Reshaping a nanobody against a bacterial SCP2 domain

The starting design was a 115-residue nanobody, modelled against a mostly helical patch of an SCP2 domain-containing protein from an Acidimicrobiia bacterium. Every structure and binding outcome here came from prediction, and none was measured. Residues are numbered sequentially along each chain, not by an antibody scheme.

Target: MVEQARYLSDEWFGLNLRAASGWPEQPGVDCSVNYEVAGAPDGKVRYHAVIRDGRLVEMAAGKLADADVSIIYKYADARAEISAGQHPDLAYMSGQMKLEGDYARWVFGLRPLLDSAEYDAFRSTLAESTEF

Starting nanobody: QVQLVESGGGLVQAGGSLRLSCAASGFTFSNALMAWYRQAPGKEREWVAAIMSKRGLTKYADSVKGRFTISRDNAKNTVYLQMNSLKPEDTAVYYCYVVKRGKYWGQGTQVTVSA

Folding the sequences together gives this model.
């Protein structure tokens, strides 16, 4: 049975952490991220994630005071990306994912993670297990 | 020194085709993110197509889906945009956009589609 979690809920943050739990350690692959999703059913949603040494070590509601980057989506675009398991590189290059701050940390610092088979599997798990 | 040179623009009749090229120098192309944007007179620059650095996955603006194809040739450090079934609405300056340790725009190539 496939575990389901409502998009942007605390349960969904837990799903992200569990789906990423098998990512290999990769020294120096670090990024802290503030996410903002505008126009969700209950209004704007803010959450954050911390990637340290290639592993997802934190994901929760709220904003970090000093994240490396901010990522901003419209809800419809974010929902479509998650639902399709689509790679965020395509959203970034099309302008659907706004990336502010130390963008090189995300784009190049996380490249070993973003290009990995483990990240492909992670995106597939979210696509299968996220309720909208 | 990163340089991007677009070519292949020109005047073409509606229904025709053009192939744009963007030749890159000053970096290794294989891990760069690549996209095409365009800007019509009096309008904001808009995204047309993107291609991932690996796996060859692509995404297109709705207005060009099924008509345009983005591709890359890493051996030639070149990204292409094949434009088929051209319409007057496709008239614009087309820009190559590259992200690799910086954000780089080409100088643009004019595409003009006459009725």
């Amino acid at each position: 049975m496939v575990e389901q979690a409502r998009y942007l809920s605390d349960e969904w943050f837990g799903l992200n952490l569990r789906a990423a739990s098998g990512w290999p350690e990769q020294p120096g692959v670090d990024c802290s991220v503030n996410y903002e999703v505008a126009g969700a059913p209950d209004g704007k949603v803010r959450y954050h994630a911390v990637i340290r040494d290639g592993r997802l070590v934190e994901m929760a509601a709220g904003k970090l005071a000093d994240a490396d980057v901010s990522i901003i989506y419209k809800y419809a675009d974010a929902r479509a990306e998650i639902s399709a398991g689509q790679h965020p590189d395509l959203a970034y290059m099309s302008g659907q994912m706004k990336l502010e701050g130390d963008y090189a940390r995300w784009v190049f610092g996380l490249r070993p993670l973003l290009d990995s088979a483990e990240y492909d599997a992670f995106r597939s798990t979210l696509a299968e297990s996220t309720e909208f | 020194q990163v340089q991007l040179v677009e070519s292949g623009g020109g005047l073409v009749q509606a229904g025709g085709s053009l192939r744009l090229s963007c030749a890159a120098s000053g970096f290794t192309f294989s891990n760069a993110l690549m996209a095409w944007y365009r800007q019509a007179p009096g309008k904001e620059r808009e995204w047309v197509a993107a291609i991932m650095s690996k796996r060859g996955l692509t995404k297109y603006a709705d207005s060009v889906k099924g008509r345009f194809t983005i591709s890359r040739d890493n051996a030639k450090n070149t990204v292409y945009l094949q434009m088929n079934s051209l319409k007057p609405e496709d008239t614009a300056v087309y820009y190559c956009y590259v992200v690799k340790r910086g954000k780089y725009w080409g100088q643009g190539t004019q595409v003009t589609v006459s009725a």

The nanobody gathered Leu33 and Ala35 of CDR1 and Tyr97 and Val99 of CDR3 around the target's Met93. From its framework, Tyr37 hydrogen-bonded to that methionine's backbone and Trp47 rested on the target's Ser94. CDR2 added polar contacts through Arg55 and Lys59. Each candidate was made from the best design so far, called the parent.

The first candidate was K59L, in CDR2. Lys59 had lain against the target's Gln86 and Leu90 and hydrogen-bonded to Gln96. The variant showed sharply reduced predicted binding, with no reliable placement on the target. Leucine keeps a greasy chain but lacks the amino tip, so the lost hydrogen bond was a plausible cause.

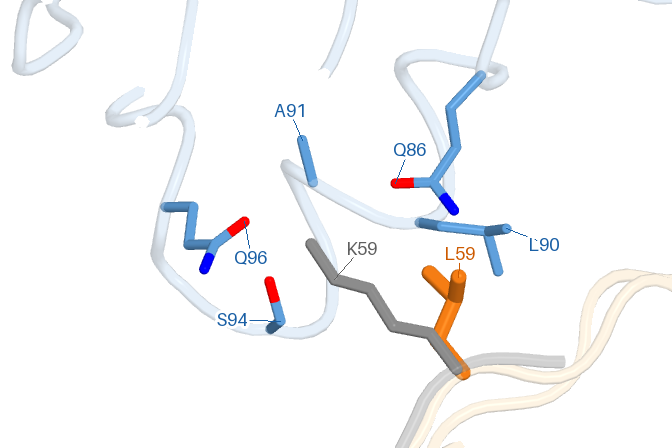
K59L laid onto the parent's pose near target Gln86, Leu90 and Gln96, with the old side chain gray, the new one orange and target residues blue. The close-ups each come from a single predicted structure, whose polar contacts are dashed; the text goes by what most predictions agree on, which may be fewer bonds.

Next came L33Y/A35L/R55K/Y97I. Leu33 had touched the target's Asp89, Tyr92 and Met93, while Ala35 and Tyr97 also met Met93. Arg55 had formed a salt bridge with target Asp120 and a hydrogen bond to the backbone of Asp115. The binder was now predicted to bind far less readily, and its pose became uncertain. Reshaping so much around Met93 may have spoiled the fit, though no single mutation could be blamed.

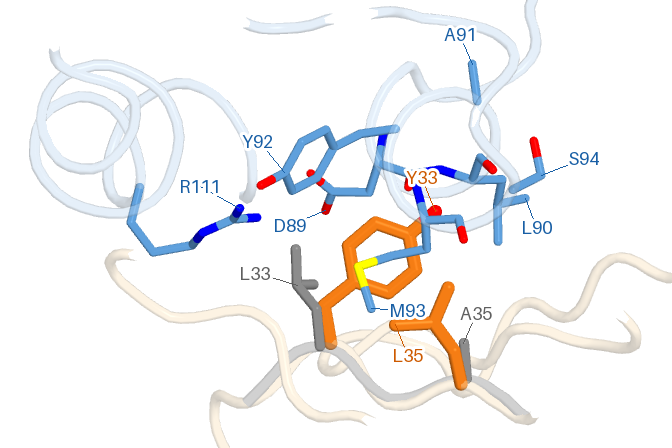
L33Y and A35L on the parent's pose, near target Asp89, Tyr92 and Met93.

K103H changed a CDR3 lysine that leaned on the target's Tyr103. In the model, it strongly disfavored complex formation, and no convincing pose emerged. Histidine is shorter, stiffer and usually neutral, but the contacts did not explain so large a loss.

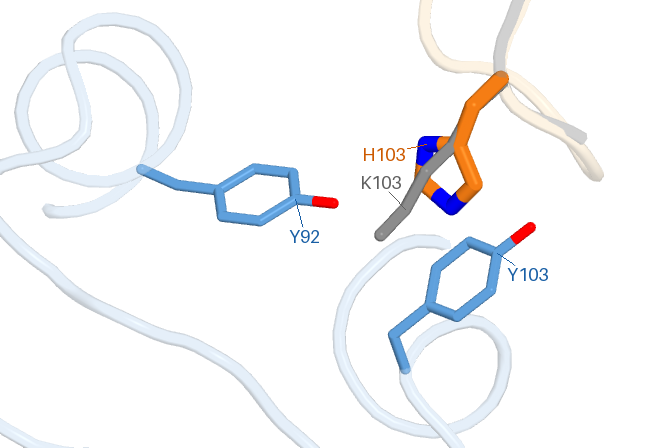
K103H on the parent's pose, beside target Tyr92 and Tyr103.

L33F/Y97H/G102E altered two of the binder residues around target Met93, along with Gly102, which grazed target Tyr103. This variant was expected to bind much less tightly than the parent and could not be placed with confidence. Crowding at 33, a more polar ring at 97 or lost glycine flexibility could each have contributed.

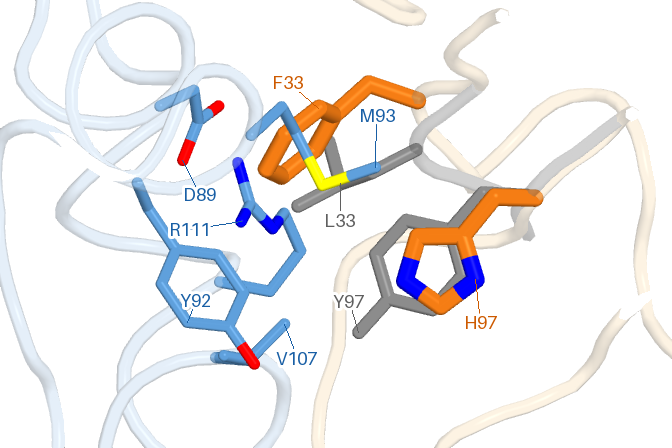
L33F and Y97H on the parent's pose, near target Asp89, Tyr92 and Met93.

M52S/K103H paired the histidine with a change at CDR2's Met52, which had covered the target's His87 and Leu90. The predicted call was better, and this became the parent. Ser52 only brushed Leu90, the binder's Leu57 now met His87, and His103 sat against target Tyr103. Since K103H alone had fared badly, the serine appeared to make the difference, perhaps by giving CDR2 room to settle.

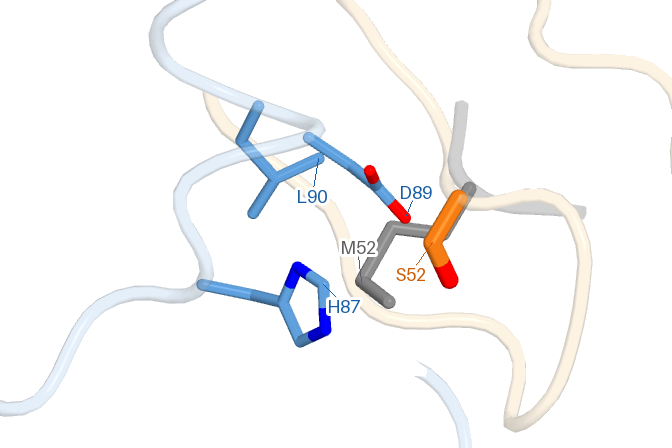
M52S with target His87, Asp89 and Leu90.

L33A shortened a leucine that now reached the target's Val107 as well as Asp89, Tyr92 and Met93. The variant showed a steep fall in predicted binding and had no dependable pose. A lone methyl group probably left a gap in the middle of the interface.

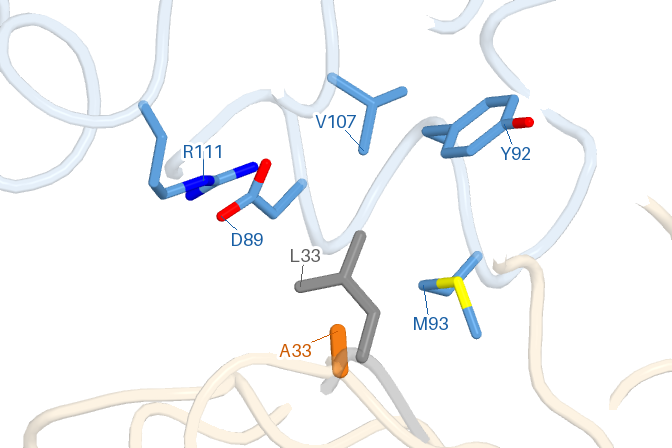
L33A on the parent's pose, near target Asp89, Tyr92, Met93 and Val107.

L57Q/G102N put polar amides in place of Leu57, which lay on target His87, and Gly102, at the edge of target Tyr103. The binder was modelled as binding much less readily, without a settled position. Weaker nonpolar packing or a stiffer CDR3 might have been responsible.

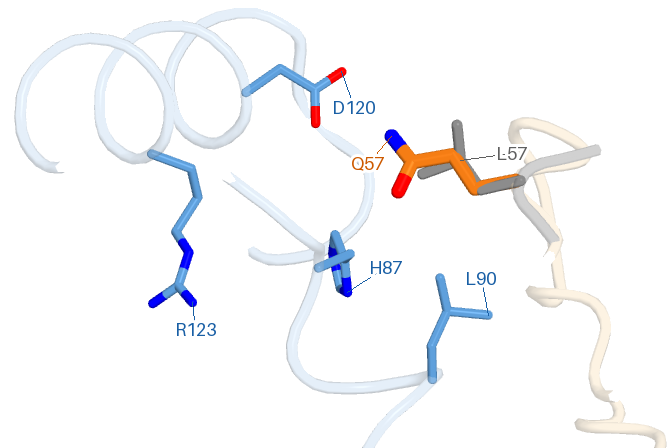
L57Q near target His87 and Leu90.

S52R/R55Y replaced the serine skimming target Leu90 and the arginine paired with target Asp120. Together they were predicted to disfavor complex formation. Arg52 touched the target's His87, Asp89 and Leu90, hydrogen-bonded to His87 and formed salt bridges with Asp89 and Asp115, but it also approached the positive Arg111 and Arg123. Tyr55 scarcely reached Asp115 or Asp120, and Leu57 left His87. Repulsion and the lost contacts seemed to outweigh the new ones.

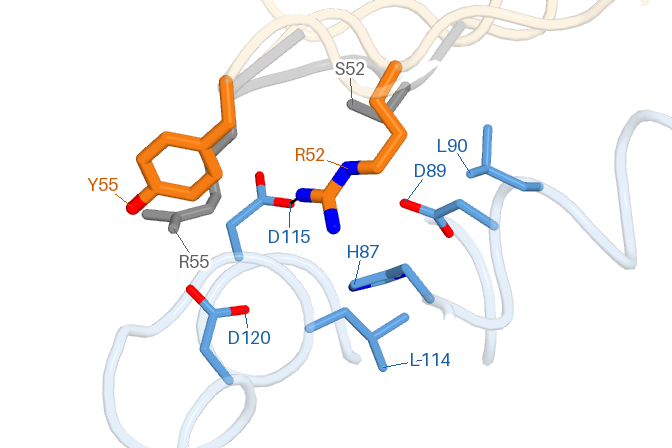
S52R and R55Y with target His87, Asp89, Asp115 and Asp120.

L57F exchanged the leucine on target His87 for an aromatic ring. The variant was expected to bind far less tightly than the parent, and its placement was unreliable. Phenylalanine is also hydrophobic, so leucine's size and shape probably mattered here.

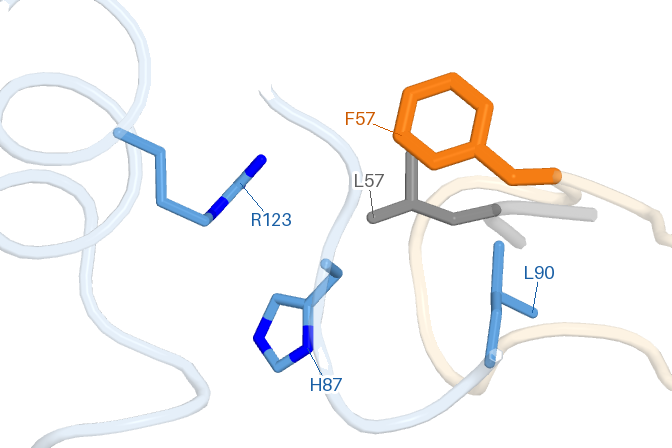
L57F near target His87, Leu90 and Arg123.

K59F returned to the lysine that contacted the target's Gln86, Leu90 and Gln96. The computed verdict was much worse, with no trustworthy pose. Two different nonpolar replacements had now failed, strengthening the inference that this site needed a polar tip.

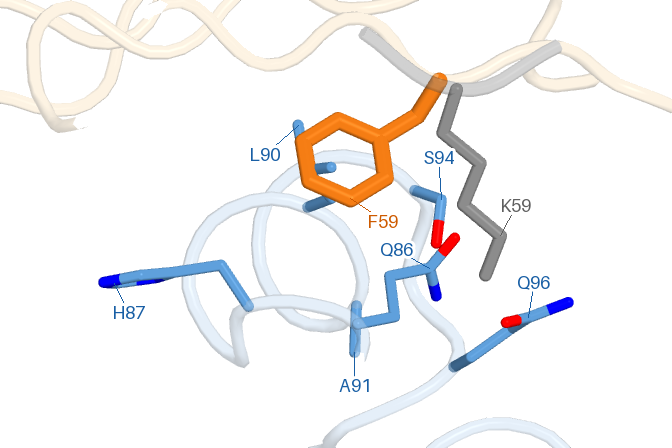
K59F on the parent's pose, near target Gln86, Leu90 and Gln96.

A35V enlarged the alanine lying against target Met93. The variant showed greatly reduced predicted binding and no well-defined complex. Valine adds just two methyl groups, which suggested that the methionine left almost no spare room.

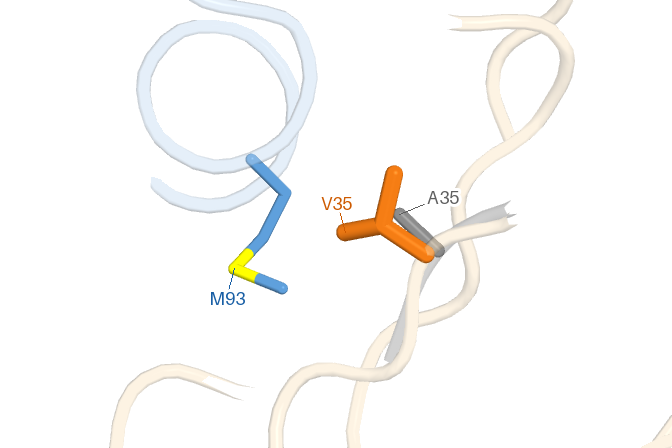
A35V on the parent's pose, beside target Met93.

L33Y/V99A/K100A/G102K combined a tyrosine in place of the central Leu33 with three CDR3 mutations. Val99 had nestled against the target's Tyr92, Met93 and Phe108, while Lys100 grazed Phe108 and Gly102 grazed Tyr103. The binder was predicted to bind far less readily and lost its clear pose. Enlarging one core side chain while shrinking another may have disrupted the packing, though the effects could not be separated.

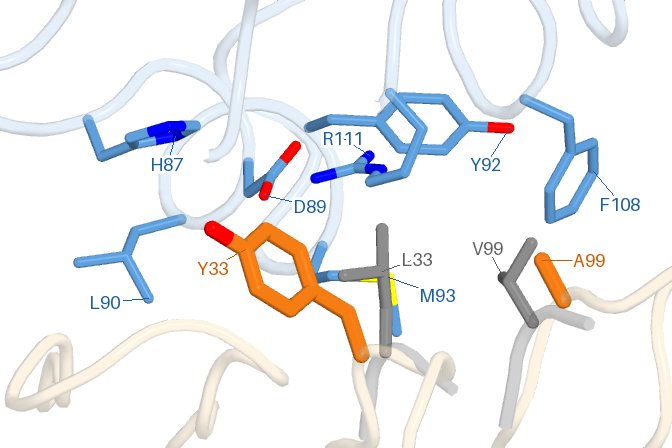
L33Y and V99A on the parent's pose, near target Tyr92, Met93 and Phe108.

M34A trimmed a CDR1 methionine that made only glancing contact with target Met93. The mutation was predicted to favor complex formation and was carried forward. Ala34 touched Met93 just as lightly, so the contacts did not explain the gain. This position usually points into a nanobody's core, and the effect may have been indirect.

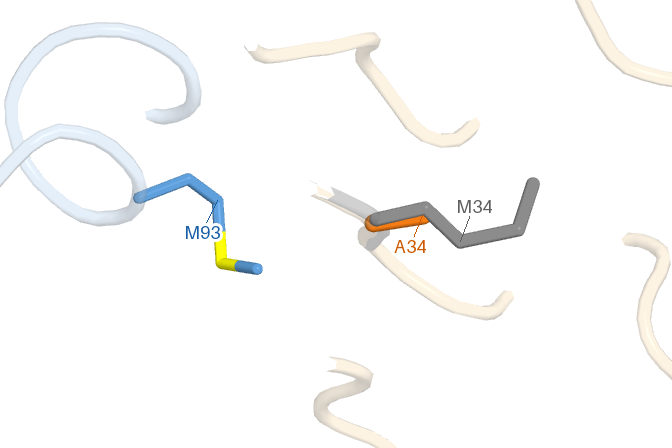
M34A beside target Met93.

F29L/N31G/R101E changed two CDR1 residues with no consistent target contact, plus Arg101, which skimmed the target's Tyr103 and Phe108. The variant was expected to bind more tightly than the parent and took its place. Leu29 and Gly31 stayed clear of the target, and Glu101 remained at the margin. Loop shape or overall charge might have helped, but the contacts offered no answer.

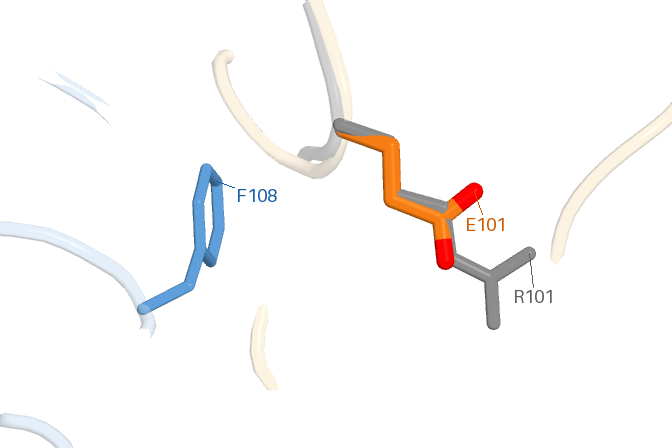
R101E near target Phe108.

S52T/S53T/K100Y/H103M followed. In the current parent, Ser52 hydrogen-bonded to target Asp89 and Ser53 to target Asp115, while Lys100 brushed Phe108 and His103 lay on target Tyr103. The predicted call was better, and all four mutations were kept.

Thr52 traded the Asp89 bond for packing against Leu90, and Thr53 kept the Asp115 bond while also meeting target Arg111. Tyr100 remained peripheral, and Met103 stayed on the target's tyrosine. The binder's Leu33 lost contact with Tyr92, as did its Lys54 with Asp115. Threonine adds a methyl group without giving up a hydroxyl, which may have suited this mixed surface, but no mutation was tested alone.

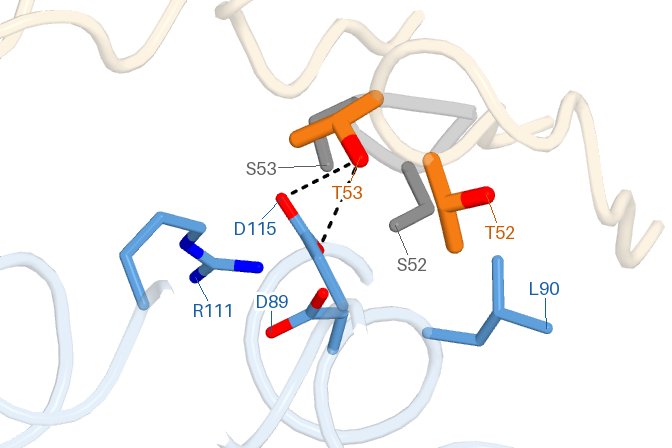
S52T and S53T with target Asp89, Leu90, Arg111 and Asp115.

L33R/G102W replaced the leucine on target Asp89 and Met93 and the glycine now grazing target Phe108. The variant showed a large drop in predicted binding. Arg33 kept those contacts, formed a salt bridge with Asp89 and hydrogen-bonded to the target's Val107 backbone, but pressed against the like-charged Arg111. Trp102 made only faint contact with the target. Burying a charge beside another arginine may have cost more than the new bonds repaid, though the tryptophan could also have hurt.

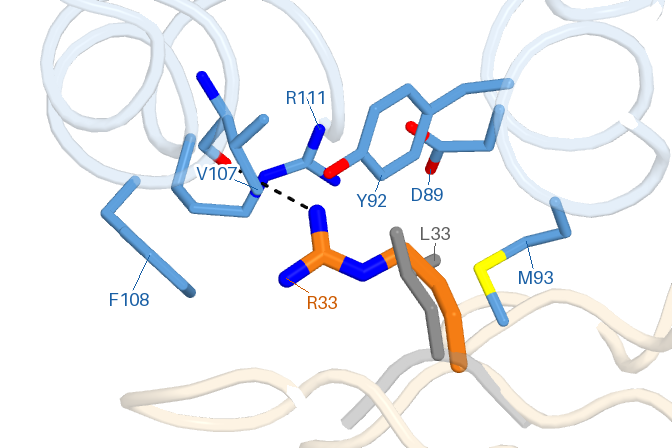
L33R near target Asp89, Met93, Val107 and Arg111.

I51V removed one carbon from a CDR2 isoleucine that lightly touched target Leu90. It was predicted to disfavor complex formation. Val51 made no lasting contact with the target. So faint a contact was a thin explanation, and the isoleucine may also have braced the loop.

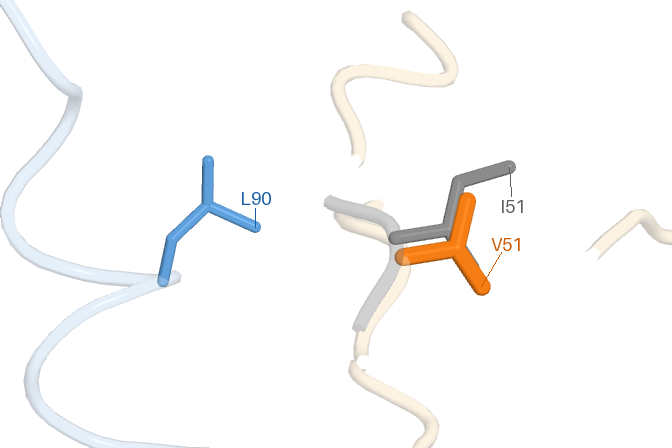
I51V near target Leu90.

L33F/R55K/Y97W enlarged Leu33 and Tyr97, both on target Met93, and swapped the arginine that held target Asp120 and the Asp115 backbone. This variant was expected to bind much less tightly than the parent. Phe33 reached further, to target Val107 and Arg111, and Trp97 stayed on Met93. Lys55 kept the salt bridge but lost the backbone hydrogen bond. The binder's Ala50 met Met93 while Ala35 lost it, and Leu57 moved from target His87 to Leu90. The larger rings may have pushed the interface out of register, though the lysine could have shared the blame.

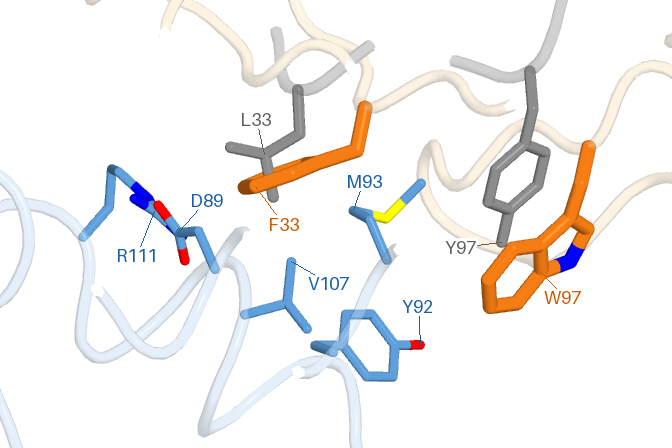
L33F and Y97W near target Asp89, Met93, Val107 and Arg111.

The best design overall was the one produced by S52T/S53T/K100Y/H103M. Relative to the start, it carried F29L/N31G/M34A/M52T/S53T/K100Y/R101E/K103M. Its predicted binding was far better, and its interface was modelled with confidence.

Final nanobody: QVQLVESGGGLVQAGGSLRLSCAASGFTLSGALAAWYRQAPGKEREWVAAITTKRGLTKYADSVKGRFTISRDNAKNTVYLQMNSLKPEDTAVYYCYVVYEGMYWGQGTQVTVSA

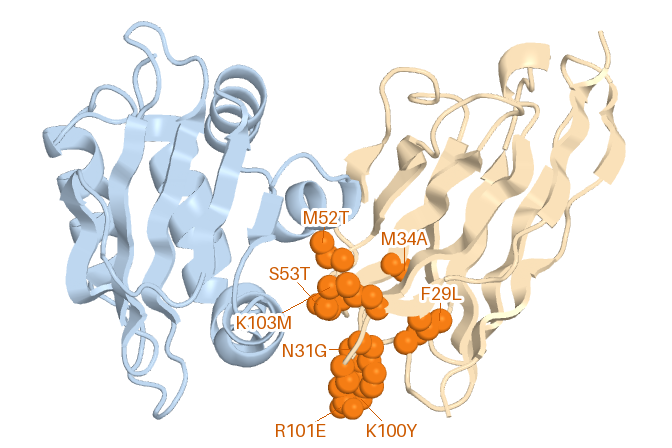
The final complex, with the target pale blue, the binder pale orange and side chains that differ from the start as orange spheres.

The predictions favored a close, largely nonpolar fit around the target's Met93. On the binder, that meant leucine at 33, a small alanine at 35, and Tyr97 and Val99, although those last two were only changed in combinations. The framework's Tyr37 and Trp47 completed the patch and were never varied.

Around that center, the predictions favored Lys59 for hydrogen bonds to target Gln86 and Gln96, Arg55 for Asp120 and the Asp115 backbone, and Leu57 for His87, with isoleucine retained at 51. Small hydroxyl-bearing residues suited 52 and 53, facing target Leu90 and Asp115, and methionine was accommodated against target Tyr103. They argued against extra bulk around Met93, a hollow at 33, an aromatic ring at 57 and a nonpolar residue at 59. They also counselled caution about replacing Gly102, or reaching for the target's Asp89 with an arginine that would land beside Arg111.